Designing a minibinder against a DUF3892 domain

A phenylalanine ends the target chain, offering an aromatic ring at a site made of strands and loops. The target is a DUF3892 domain-containing protein from Cystobacterineae, or possibly one domain of it, and the binder is a three-helix protein of 68 residues. Every structure and effect described here comes from a computed model of the interface, and none is measured.

Target sequence: MVYITHIRLSAGGTTLKHITDLYWHNPQTGESGASPRANMVDWIDRGGDARVKDQQGEVKVEVVRDQPPYLRTVANGRTTDNLLSLPRF

Starting binder: SDEERAAQYYSPEYLAIFERSRREYEEEMRAFLASGKGTPEQYRAARQNYRDILAFYRAMRRVARARQ

Backbone model:
Amino acid sequence: MVYITHIRLSAGGTTLKHITDLYWHNPQTGESGASPRANMVDWIDRGGDARVKDQQGEVKVEVVRDQPPYLRTVANGRTTDNLLSLPRF
Amino acid sequence: SDEERAAQYYSPEYLAIFERSRREYEEEMRAFLASGKGTPEQYRAARQNYRDILAFYRAMRRVARARQ
Repeated sequence: MVYITHIRLSAGGTTLKHITDLYWHNPQTGESGASPRANMVDWIDRGGDARVKDQQGEVKVEVVRDQPPYLRTVANGRTTDNLLSLPRF
Repeated sequence: SDEERAAQYYSPEYLAIFERSRREYEEEMRAFLASGKGTPEQYRAARQNYRDILAFYRAMRRVARARQ
């Protein structure tokens, strides 16, 4: 399980589709790193557990099956803005 | 705050990754701005994103200095 703590957008990008890389932290191991979106999508597709945490709780990161696939956070069956609210790197 | 988030995640490896990310984004942003291919909104977004990257990176450097 990892927390996504920062996102990178392409220049000029403003939407979830423009997230190119994600910075993550594993609280069990203390390891952190940056991964391209495609690698994160593949890891989640293989059963990886990625979440965004704030003061109010945790929301799960899910793959949106578009071309190319991208990531979103979902609460109550709806996309939330938790990823786009993260600090940038 | 940026300092609190930076302190939570700080390590020398973490700082190095963010320094590289800052340099890479600046290059991409400058190429995009020079390309003429963006809308005014996209140019504003690109510049704002760089300011946000730079602000957090500077907070990390302040934490690094405080811990040395």

Each variant mutates the reference, meaning the best binder so far.

Judge the S11D variant: does predicted binding drop?

Result: No, it holds about steady. Neither serine nor aspartate makes a lasting target contact from this binder loop, although binder Y14 gains contact with target S32. The reference stays.

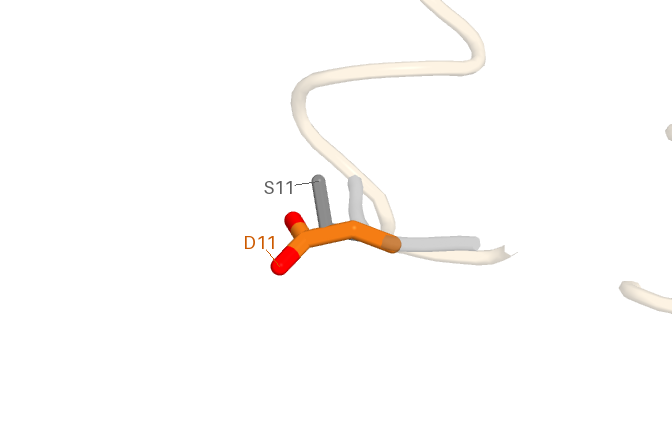
S11D, with the old side chain gray and the new one orange; target residues, blue in other close-ups, are too distant to appear. These views use one predicted model apiece and draw its polar contacts as dashes; the text goes by what most predictions agree on, which may be fewer bonds.

Relative to the reference, is Y14L predicted to bind more tightly or more loosely?

Result: Neither, so it is set aside. On helix 2, tyrosine rests against target H6 and Y23, whereas leucine reaches only Y23. Binder D52 also meets target R88. The aromatic ring appears dispensable.

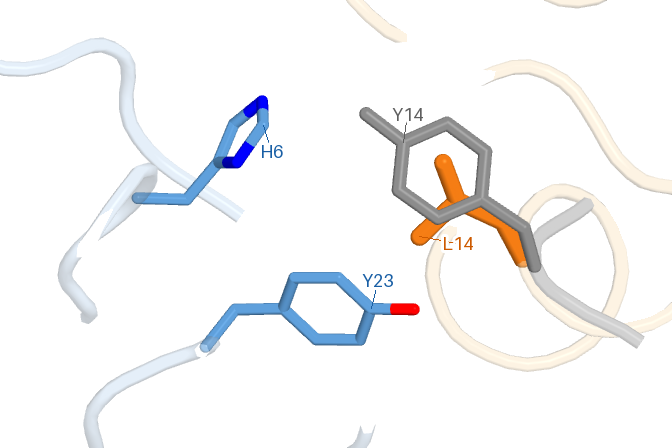
Y14L beside target H6 and Y23.

Assume Y14S is introduced. Is binding predicted to drop?

Result: No, it is predicted to rise sharply, and this variant becomes the reference. Serine gives up target H6 and only grazes Y23, while binder D52 meets target R88. Leucine brings that same gain, so the contacts do not explain the improvement. A small, polar side chain may simply fit better.

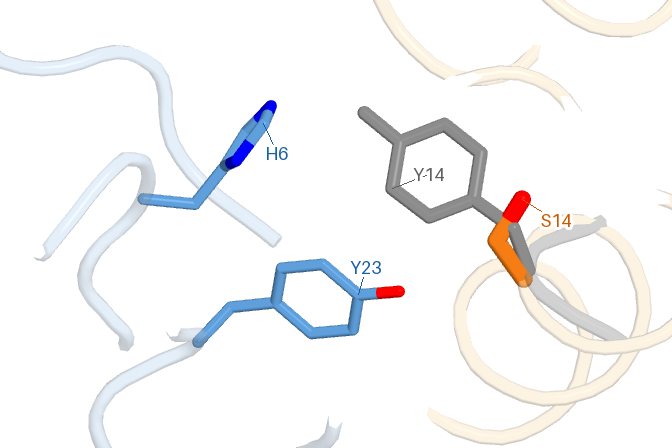
Y14S beside target H6 and Y23.

Judge A46R: does modelled binding drop?

Result: Yes, steeply, so alanine stays. Its methyl group on helix 3 sits against A11 in a target loop. With arginine, the model finds no reliable placement, suggesting too little room for a long, charged side chain.

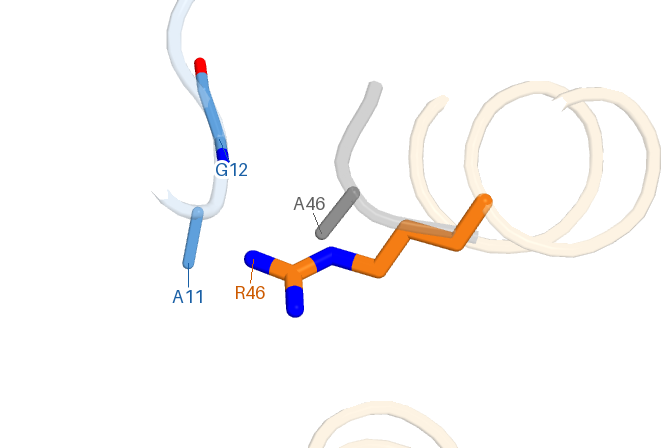
A46R with target A11 and G12.

Is Q42M expected to be a tighter or a looser binder than the reference?

Result: Neither, and glutamine remains. Both side chains merely brush target G12 from helix 3, so the more hydrophobic methionine probably has little surface to bury.

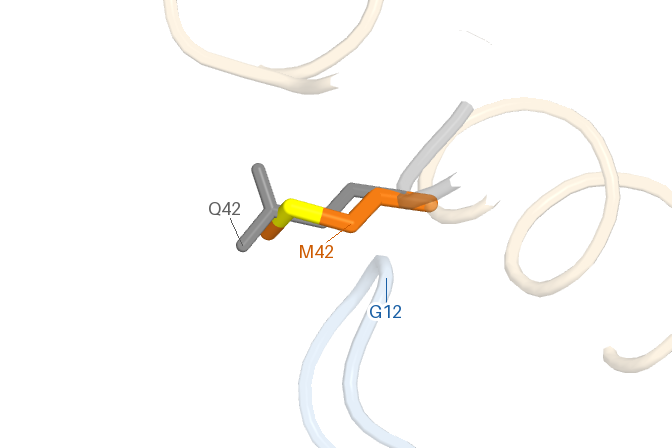
Q42M near target G12.

Suppose M29V is made. Is binding predicted to fall?

Result: Yes, it is predicted to fall, and methionine stays. Either residue only skims target A11, and binder R5 even gains a hydrogen bond to the target T5 backbone. The contacts leave the loss unexplained, though beta-branched valine may suit helix 2 less well.

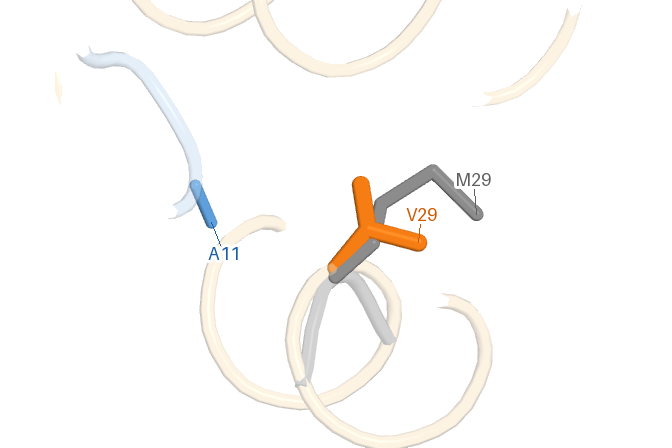
M29V near target A11.

Judge F18M together with E28Q: does predicted binding drop?

Result: Yes, and neither helix 2 mutation is kept. Methionine retains target H6 and Y23 but loses F89. Glutamine keeps glutamate's packing and backbone hydrogen bond at target A11 and adds S10. Binder S14 gains a hydrogen bond to target Y23, while binder D52 leaves target R88. Losing the aromatic pairing with F89 is a plausible cost, but neither mutation is tested alone.

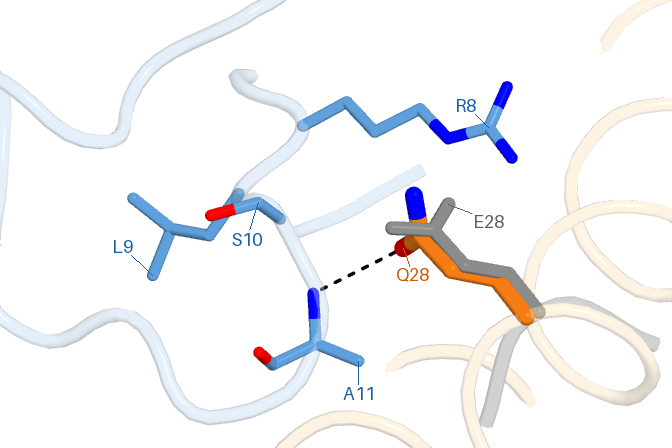
E28Q with target R8, L9, S10 and A11.

Against the reference, is F18W with E24V a tighter or a looser binder in the model?

Result: Far looser, so both are discarded. Tryptophan keeps target H6, Y23 and F89 and adds R88, while valine, also on helix 2, forfeits a salt bridge to target R8. Binder E28 loses its hold on target A11, and binder N49 its hydrogen bond to R88. The larger ring may displace these contacts, though valine could share the blame.

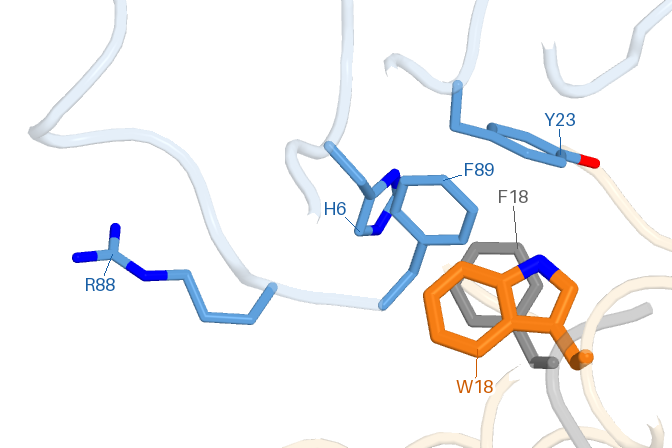
F18W among target H6, Y23, R88 and F89.

Assume F32Y is introduced. Is binding predicted to drop?

Result: No, it is predicted to stay about level, and phenylalanine remains. Both rings lie against target A11 and G12 from helix 2, and the added hydroxyl finds no new partner.

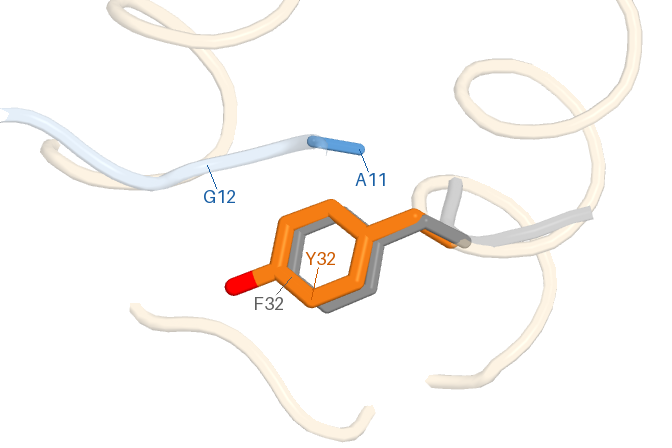
F32Y with target A11 and G12.

Judge the E24A variant: does computed binding drop?

Result: No, it is roughly unchanged, and the reference stands. Alanine loses the salt bridge and scarcely reaches target R8. The bridge seems to contribute little, as is common when water competes for charged groups.

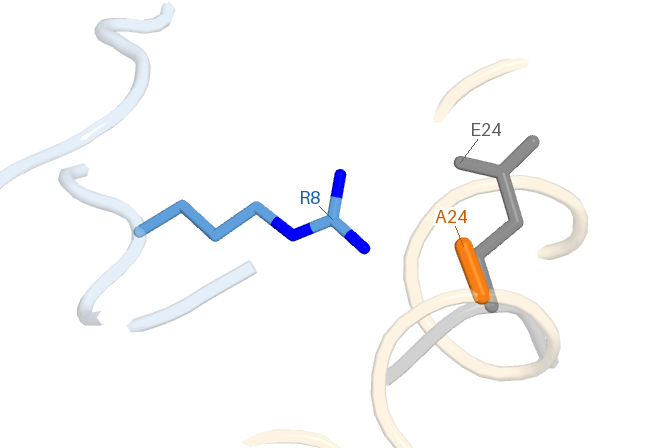
E24A beside target R8.

Is I53D predicted to bind more tightly or more loosely than the reference?

Result: Far more loosely, so isoleucine stays. From helix 3 it nestles against target R88 and F89. Aspartate trades this for a salt bridge to R88, and the binder shifts. Binder Y9 loses target T5, binder F18 loses target H6, and binder R5 moves from target P87 toward S85 and the like charge of R88. A charge pair apparently cannot replace hydrophobic packing here.

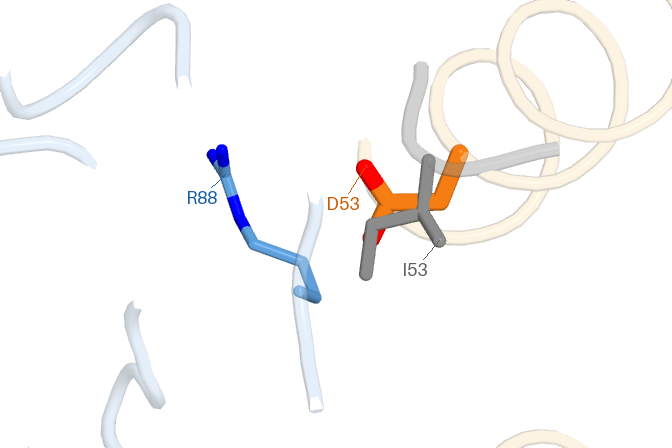
I53D with target R88, the old binder superimposed on the new pose.

Suppose N49Q is made. Is binding predicted to fall?

Result: No, it is predicted to rise, and this variant becomes the reference. Asparagine on helix 3 touches target L9 and hydrogen bonds to R88. Glutamine keeps both, lies against R88 and bonds to the L9 backbone, probably thanks to its extra methylene. Target R8 exchanges its salt bridge with binder E24 for hydrogen bonds with binder S21 and contact with binder Y25.

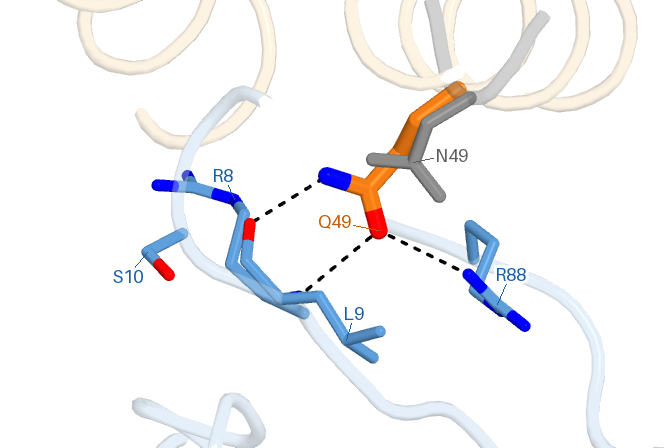
N49Q with target R8, L9, S10 and R88.

Judge S21N: does predicted binding drop?

Result: Yes, so serine is retained. From helix 2, its hydroxyl bonds to target R8 and the backbone of F89. Asparagine still touches F89 and keeps the bond from its own backbone to R8, but loses both side-chain bonds. The longer amide seems a poor geometric match.

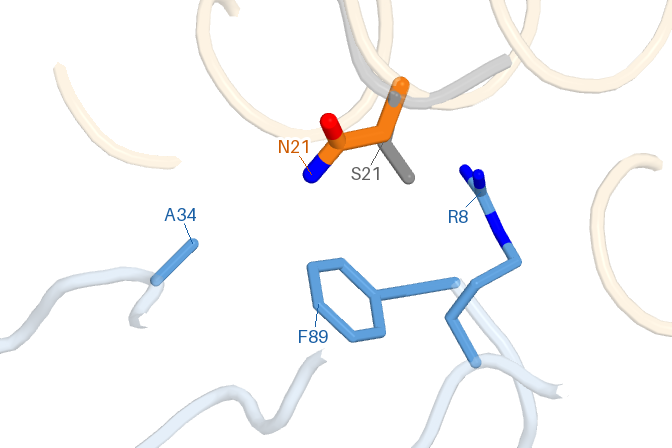
S21N with target R8, A34 and F89.

Is Y9H with S21D expected to be a tighter or a looser binder than the reference?

Result: Far looser, and neither is kept. On helix 1, histidine keeps target T5 and adds Y23 and H25. Aspartate loses all of serine's hydrogen bonds and hardly meets target R8, despite their opposite charges. Binder I17 and F18 lose target Y23 and H6, respectively. The S21N result makes position 21 the likelier culprit, though histidine's effect is not isolated.

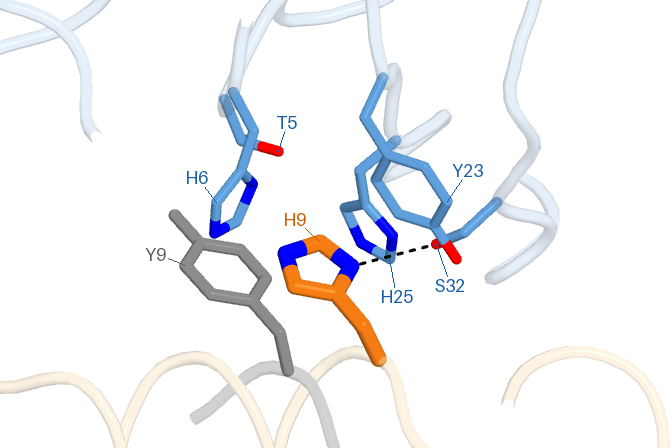
Y9H with target T5, H6, Y23, H25 and S32.

Assume Y25F and F56M are introduced together. Is binding predicted to drop?

Result: No, it is predicted to rise, and both enter the reference. On helix 2, phenylalanine covers target R8 and A11 as tyrosine does. On helix 3, flexible methionine keeps target H6 and also reaches P87. Binder R5 gains H6 too, and the binder Y9 backbone bonds to target Y23 and S32, although binder Q49 loses its hydrogen bond to target R88. The fit may be closer, but neither mutation can be credited alone.

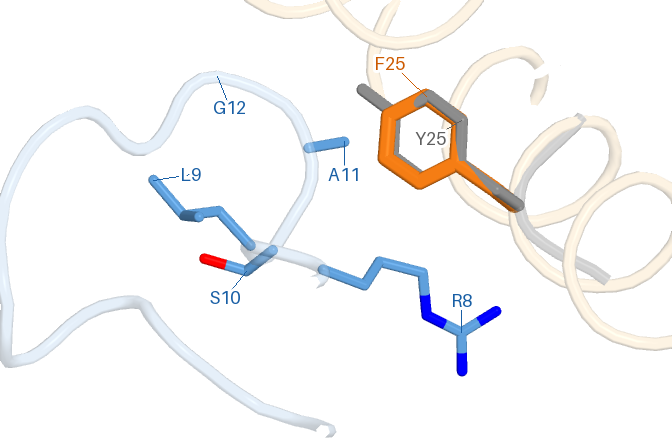
Y25F with target R8, L9, S10, A11 and G12.

Judge R5N: does modelled binding drop?

Result: No, it holds about steady, and arginine remains. From helix 1, arginine bonds to the target T5 backbone and leans on H6 and P87, whereas asparagine hydrogen bonds to H6. Binder Y9 gains H6 but loses its bond to target Y23, and binder S11 leaves target S32. The exchanges may roughly cancel.

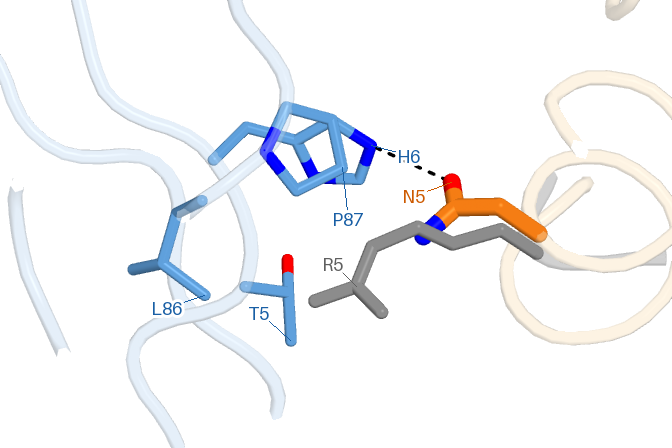
R5N with target T5, H6, L86 and P87.

The best design overall carries Y14S, Y25F, N49Q and F56M, and its confidently modelled interface is predicted to be far better than the starting one.

Final binder: SDEERAAQYYSPESLAIFERSRREFEEEMRAFLASGKGTPEQYRAARQQYRDILAMYRAMRRVARARQ

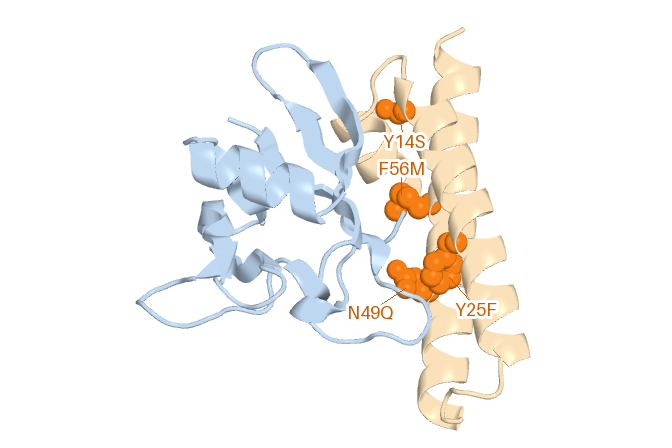
The final complex, with the target pale blue, the binder pale orange and the side chains that differ from the start as orange spheres.

The predictions favor hydrophobic packing around target R88 and F89, supplied by binder I53 and probably F18, which is only mutated alongside other positions. They also favor polar side chains of just the needed length: serine at binder position 21 for target R8 and F89, and glutamine at 49 for the target L9 backbone. Small residues suit binder positions 14 and 46, with serine near target Y23 and alanine against target A11. Binder F25 and M56 are favored as a pair.

Binder positions 5, 11, 24, 32 and 42 tolerate the single mutations tried. The predictions argue against arginine at 46, aspartate at 53, valine at 29 and larger polar residues at 21, and against trading close packing for a salt bridge.